# Fitting a minibinder to a proline-rich loop

A loop rich in proline is an awkward surface to grip. Proline has no backbone NH to donate, so a partner must work largely with nonpolar rings and exposed carbonyl oxygens. The target here, a probable Fe(2+)-trafficking protein from bacteria, presents such a loop near a helix bearing an arginine.

Target sequence: MARMIQCIKLKKEAEGLDYPPYPGELGTKIWNSISKEAWQQWTDIQTRIVNENRLNLADARARKYLQQQMESFLFDDVDVEAQATCRLQPDAFFL

The binder has 64 residues and meets this site with two helices.

Starting sequence: HLSEDEKIEIKRAIYEIFDRIHNRMKATLKRLKTLGEGSEEEIKRLEMAIDNLAWLYPLAVANV

Co-folded model of the target and the binder:
Amino acid sequence: MARMIQCIKLKKEAEGLDYPPYPGELGTKIWNSISKEAWQQWTDIQTRIVNENRLNLADARARKYLQQQMESFLFDDVDVEAQATCRLQPDAFFL
Amino acid sequence: HLSEDEKIEIKRAIYEIFDRIHNRMKATLKRLKTLGEGSEEEIKRLEMAIDNLAWLYPLAVANV
């Protein structure tokens, strides 16, 4: 029943997601290489980033920023909260 | 109300629909760019639609 994958983030075999979190190639990459546990860790971090920086998820720039943070966390083994700044200035969303 | 397994099956069905549409849009975009058949504005609108689709998918599954 549970699909086991080699989780790049946790560096061990772990249970994979029940469904891909995105369509397309990004979703396939995560589906094949990121465990349910690691994804939950990212989801928790994402919520804090959104709340602390008051990101507008309807804004493509905010979504691009979040995707960059996700890829750093999952694939570059970086603590995005330690690197994250609440430095997304309002004019950065408008430009 | 739906069981957890039933919710997962619905989310997988939503994924298949969104992934199929996304792949079709990406293929169309590639064709327009490679063959020079699309105007710059048509290409930009398609790029935005692809990005919007990727954003809408997580919302759709979150509401199951």

Each round mutates the template, meaning the best design so far. All structures and binding outcomes here are computer predictions, not measurements.

## Round 1: W55Y

Does W55Y leave predicted binding unchanged? No, it goes up, and this variant becomes the template. On binder helix 2, Tyr55 rests against target Leu57 and Arg63, as tryptophan does, while binder Asn52 gains a hydrogen bond to Arg63. The smaller ring may give that arginine room to settle.

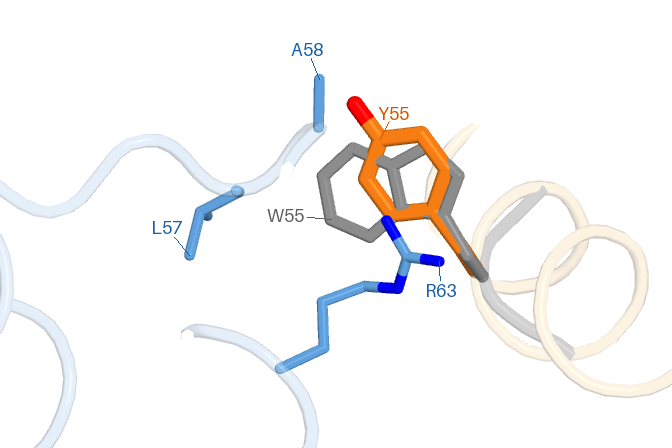
W55Y beside target Leu57, Ala58 and Arg63, with the old side chain gray, the new one orange and target residues blue. These views use one predicted model apiece and draw its polar contacts as dashes; only those that persist from model to model count as bonds in the text.

## Round 2: Y15F

Should we expect Y15F to leave binding intact, or change it? Leave it about intact, so the template stays. On helix 1, binder Tyr15 lies against target Pro20 and Pro23. Phenylalanine keeps both and adds target Tyr22, while binder Ala54 meets Pro23. The hydroxyl appears dispensable.

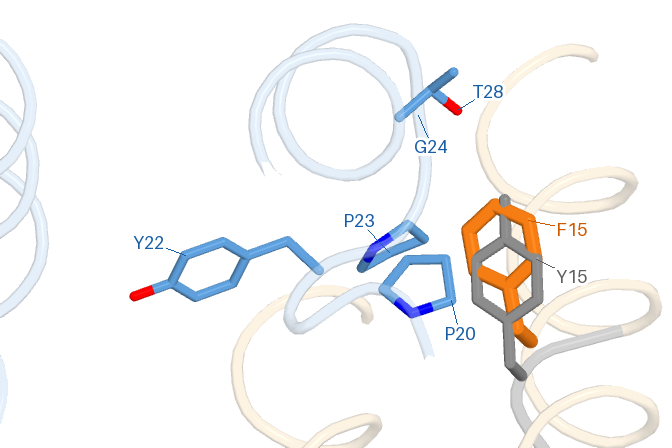
Y15F with target Pro20, Tyr22 and Pro23.

## Round 3: D19A and N23S

Which direction does predicted binding move with D19A and N23S? Downward, and neither is kept. On helix 1, binder Asp19 hydrogen-bonds to the backbone of target Gly24, whereas alanine only grazes target Pro23. Binder Asn23 brushes Gly24, but serine makes no lasting contact, and binder His22 also loses Gly24. The missing hydrogen bond is a plausible cause, though neither mutation is tested alone.

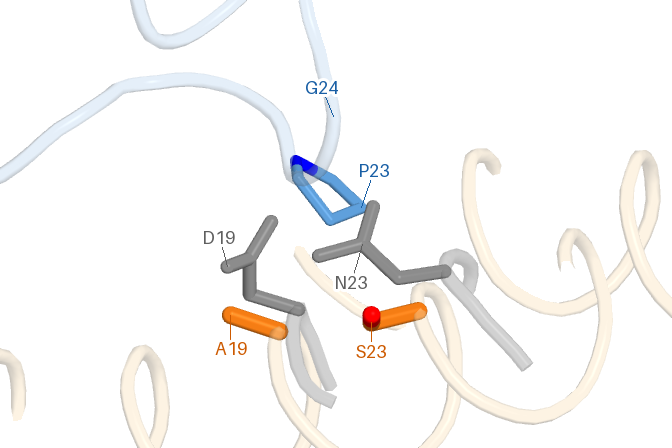
D19A and N23S near target Pro23 and Gly24.

## Round 4: Y55W and V61F

Is the variant with Y55W and V61F predicted to improve on the template? No, it is a large step backward and is dropped. In the template's helix 2, Tyr55 meets target Leu57 and Arg63, and Val61 meets target Tyr19. The variant cannot be placed reliably. Restoring tryptophan undoes an earlier gain, and phenylalanine may add crowding at Tyr19.

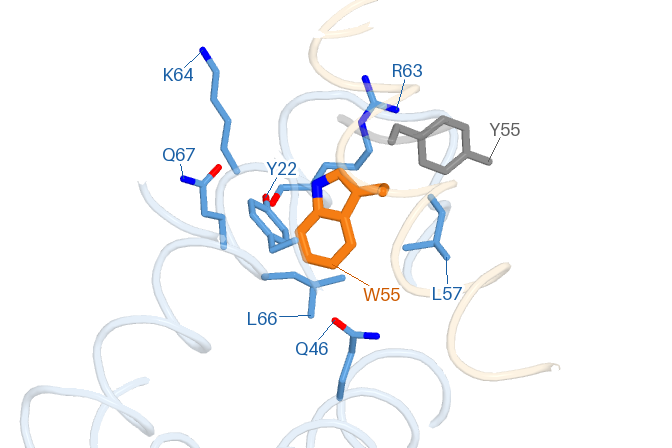
Y55W among target Tyr22, Leu57, Arg63 and Leu66.

## Round 5: K11I and Y15L

Rate K11I with Y15L: helps, hurts, or neutral? The pair hurts predicted binding badly, and the template stands. Binder Lys11 normally leans on target Tyr19, and binder Tyr15 on target Pro20 and Pro23. With both helix 1 residues replaced, no dependable arrangement emerges, and the blame cannot be divided.

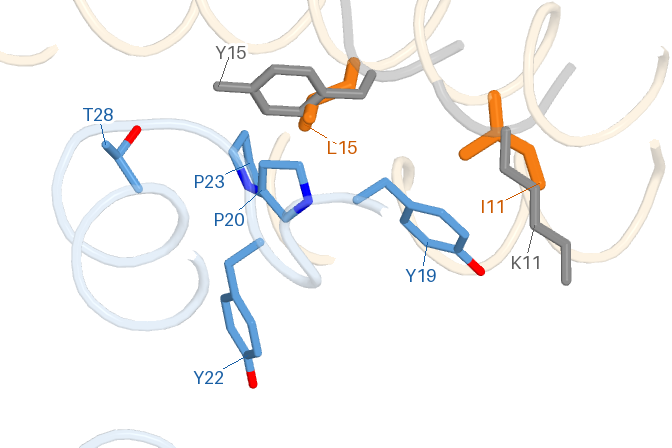
K11I and Y15L with target Tyr19, Pro20 and Pro23.

## Round 6: K11F

Does K11F leave modelled binding unchanged? No, it falls steeply, so lysine stays. Binder Lys11 lies along target Tyr19, while the phenylalanine variant has no trustworthy placement. A flexible chain with a charged tip may suit this spot better than a rigid, nonpolar ring.

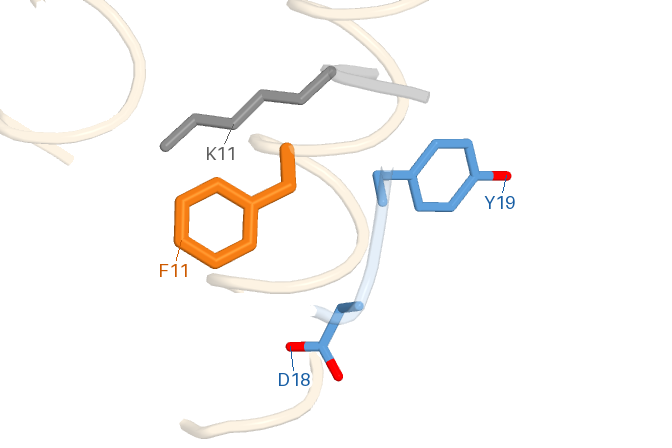
K11F beside target Asp18 and Tyr19.

## Round 7: E16R and K26E

Should we expect E16R and K26E to leave binding intact, or change it? Change it, for the better, and both enter the template. Neither helix 1 position touches the target steadily, before or after. Elsewhere, binder Tyr55 gains target Ala58, binder Asn52 loses its bond to target Arg63, and binder Tyr57 loses its packing against target Pro20. These shifts do not explain the gain. Altered surface charge might, but neither mutation can be credited alone.

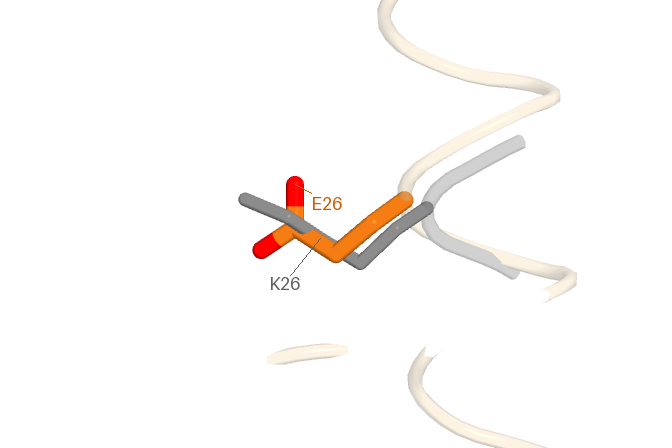
K26E, with no target residue near enough to draw.

## Round 8: Y15I

Which direction does computed binding move with Y15I? Sharply downward, so tyrosine remains. The ring of binder Tyr15 covers target Pro20 and Pro23, but with isoleucine the binder's placement becomes uncertain. Since phenylalanine is tolerated, the prolines probably favor a flat aromatic face over a branched hydrocarbon.

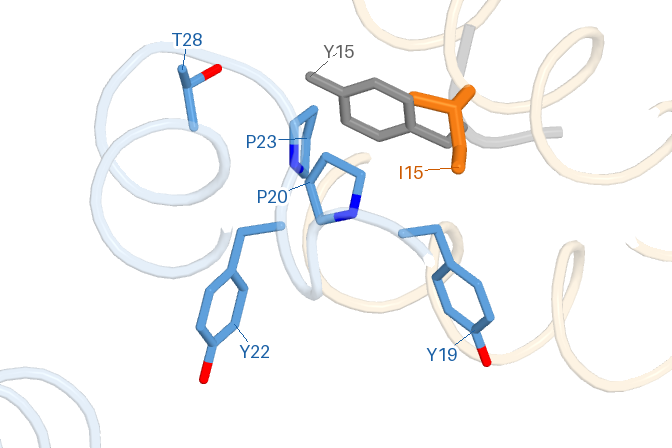
Y15I with target Pro20, Tyr22 and Pro23.

## Round 9: P58V

Is P58V predicted to improve on the template? Yes, it is an improvement and is carried forward. Binder Pro58 only skims target Pro21, whereas valine sits against target Tyr22. Binder Asn52 regains its hydrogen bond to target Arg63, and binder Ala54 reaches target Pro23. Valine also restores a backbone NH, which may steady helix 2.

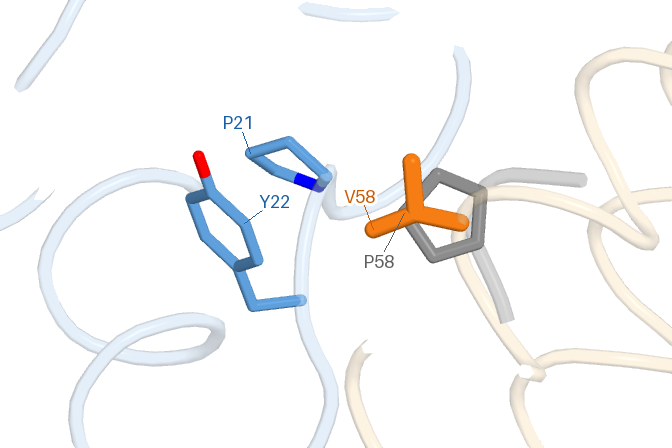
P58V beside target Pro21 and Tyr22.

## Round 10: Y55F

Rate Y55F: helps, hurts, or neutral? It is predicted to be roughly neutral, and the template keeps tyrosine. Phenylalanine retains the contacts with target Ala58 and Arg63 but gives up Leu57. The six-membered ring seems to matter more than its hydroxyl.

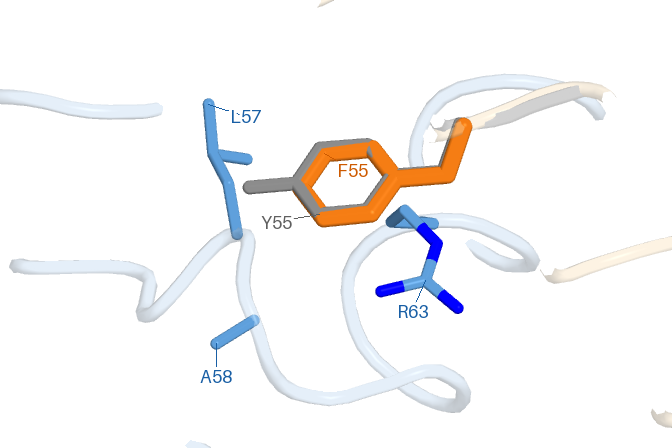
Y55F with target Leu57, Ala58 and Arg63.

## Round 11: H22Y

Does H22Y leave predicted binding unchanged? Yes, essentially, so the template is retained. At this helix 1 position, histidine and tyrosine both cover target Pro23 and Gly24, although binder Tyr15 loses Pro23 in the variant. The larger ring apparently offers no net advantage.

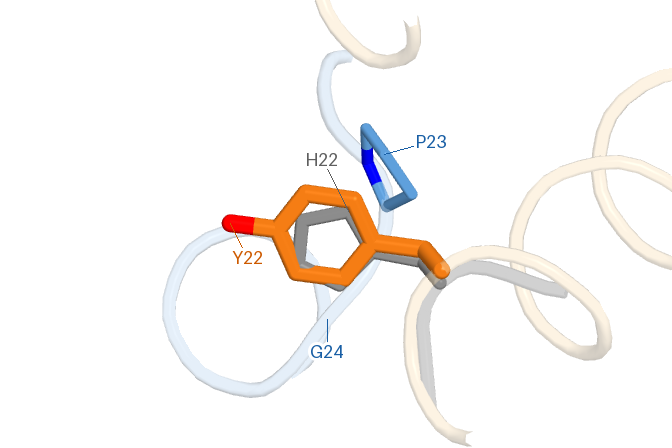
H22Y near target Pro23 and Gly24.

## Round 12: Y15H

Should we expect Y15H to leave binding intact, or change it? Leave it much as it is, and the mutation is not adopted. Histidine keeps target Pro20, loses Pro23 and hydrogen-bonds to the backbone of target Tyr22. Binder Arg12 also picks up target Tyr19. Even a polar ring serves here, supporting a preference for flat side chains.

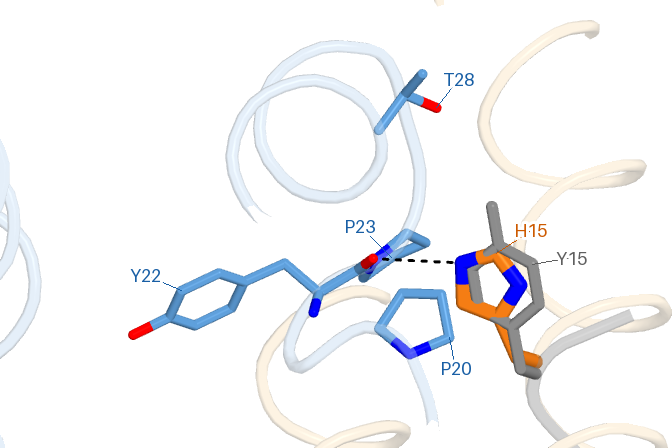
Y15H with target Pro20, Tyr22 and Pro23.

## Round 13: Y57V

Which direction does predicted binding move with Y57V? Far downward, and the variant is set aside. From helix 2, binder Tyr57 hydrogen-bonds to the backbone of target Pro20 and spans target Pro21, Tyr22 and Pro23. The valine variant yields no convincing complex, plausibly because it lacks the reach, ring and hydroxyl.

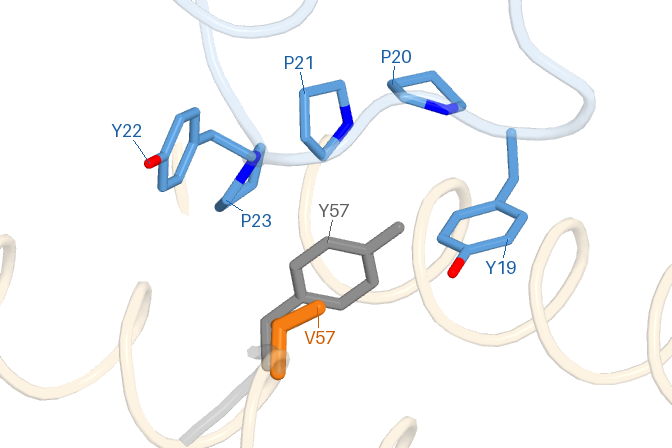
Y57V laid onto the earlier design's pose, with target Pro20, Pro21, Tyr22 and Pro23.

## Round 14: I8M and F18R

Is the variant with I8M and F18R predicted to improve on the template? No, it is a major step backward, and neither is kept. On the template's helix 1, Ile8 contacts target Asp18, and Phe18 just grazes target Pro23. The variant's position is unresolved. Putting a charge in place of phenylalanine might disturb the binder's own packing, but methionine could also contribute.

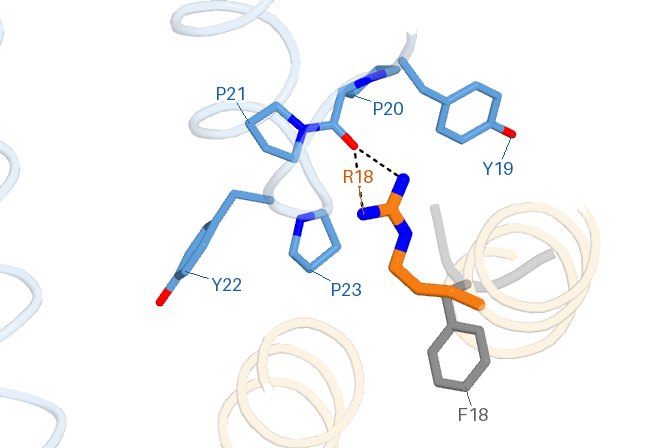
F18R near target residues Tyr19 through Pro23.

## Round 15: D51E and A54P

Rate D51E with A54P: helps, hurts, or neutral? The pair hurts modelled binding, so the template holds. On helix 2, binder Asp51 forms a salt bridge with target Arg63, whereas the longer glutamate rests on target Ala60. Proline keeps alanine's contact with target Pro23, and binder Tyr15 adds target Tyr22. The lost charge pair, helix strain from proline, or both could be responsible.

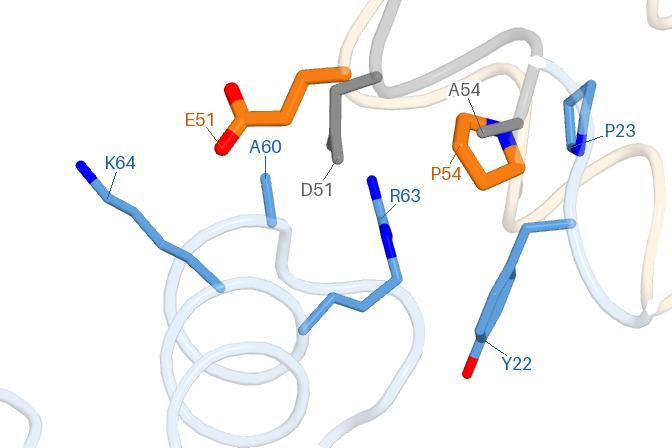
D51E and A54P with target Pro23, Ala60 and Arg63.

## Round 16: V61M

Does V61M leave computed binding unchanged? No, it goes down, and valine stays. Both side chains touch target Tyr19. With methionine, binder Lys11 gains a hydrogen bond to Tyr19, but binder Tyr15 slips off target Pro23. The longer side chain may nudge the loop out of its snug fit.

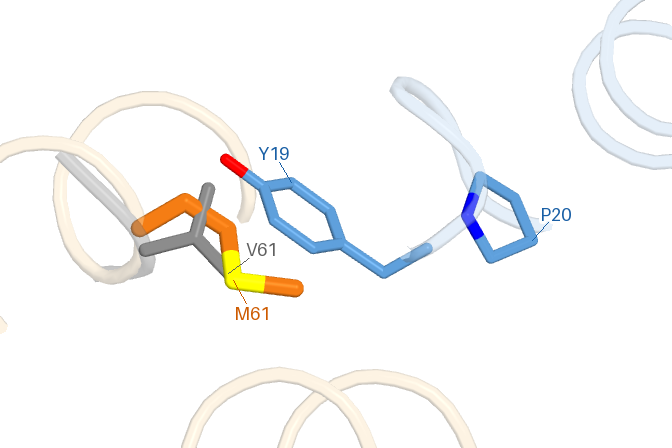
V61M beside target Tyr19 and Pro20.

## The resulting design

The best design is the round 9 template, carrying W55Y, E16R, K26E and P58V. It is predicted to bind far better than the starting design.

Final sequence: HLSEDEKIEIKRAIYRIFDRIHNRMEATLKRLKTLGEGSEEEIKRLEMAIDNLAYLYVLAVANV

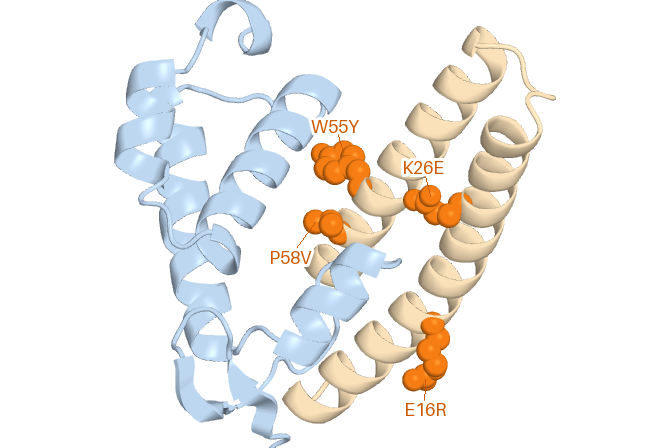
The final complex, with the target pale blue, the binder pale orange and side chains that differ from the start as orange spheres.

## What this target wants

The predictions favor aromatic rings against the target loop from Pro20 to Pro23. Binder Tyr57 supplies both packing and a backbone hydrogen bond. Binder position 15 accepts tyrosine, phenylalanine or histidine, and position 22 accepts histidine or tyrosine. Compact valines suit binder positions 58 and 61, facing target Tyr22 and Tyr19, with binder Lys11 also flanking Tyr19.

At the loop's ends, the favored design keeps binder Ile8 and Arg12 against target Asp18, and binder Asp19 bonded to the backbone of target Gly24. Around target Arg63, it uses binder Asp51 for a salt bridge, Asn52 for a hydrogen bond and a ring at position 55, either tyrosine or phenylalanine. Binder Arg16 and Glu26 are favored as a pair, despite making no steady contact.

In the binder, the predictions argue against branched aliphatic residues at 15 and 57, phenylalanine at 11, tryptophan at 55, proline at 58 and extra bulk at 61.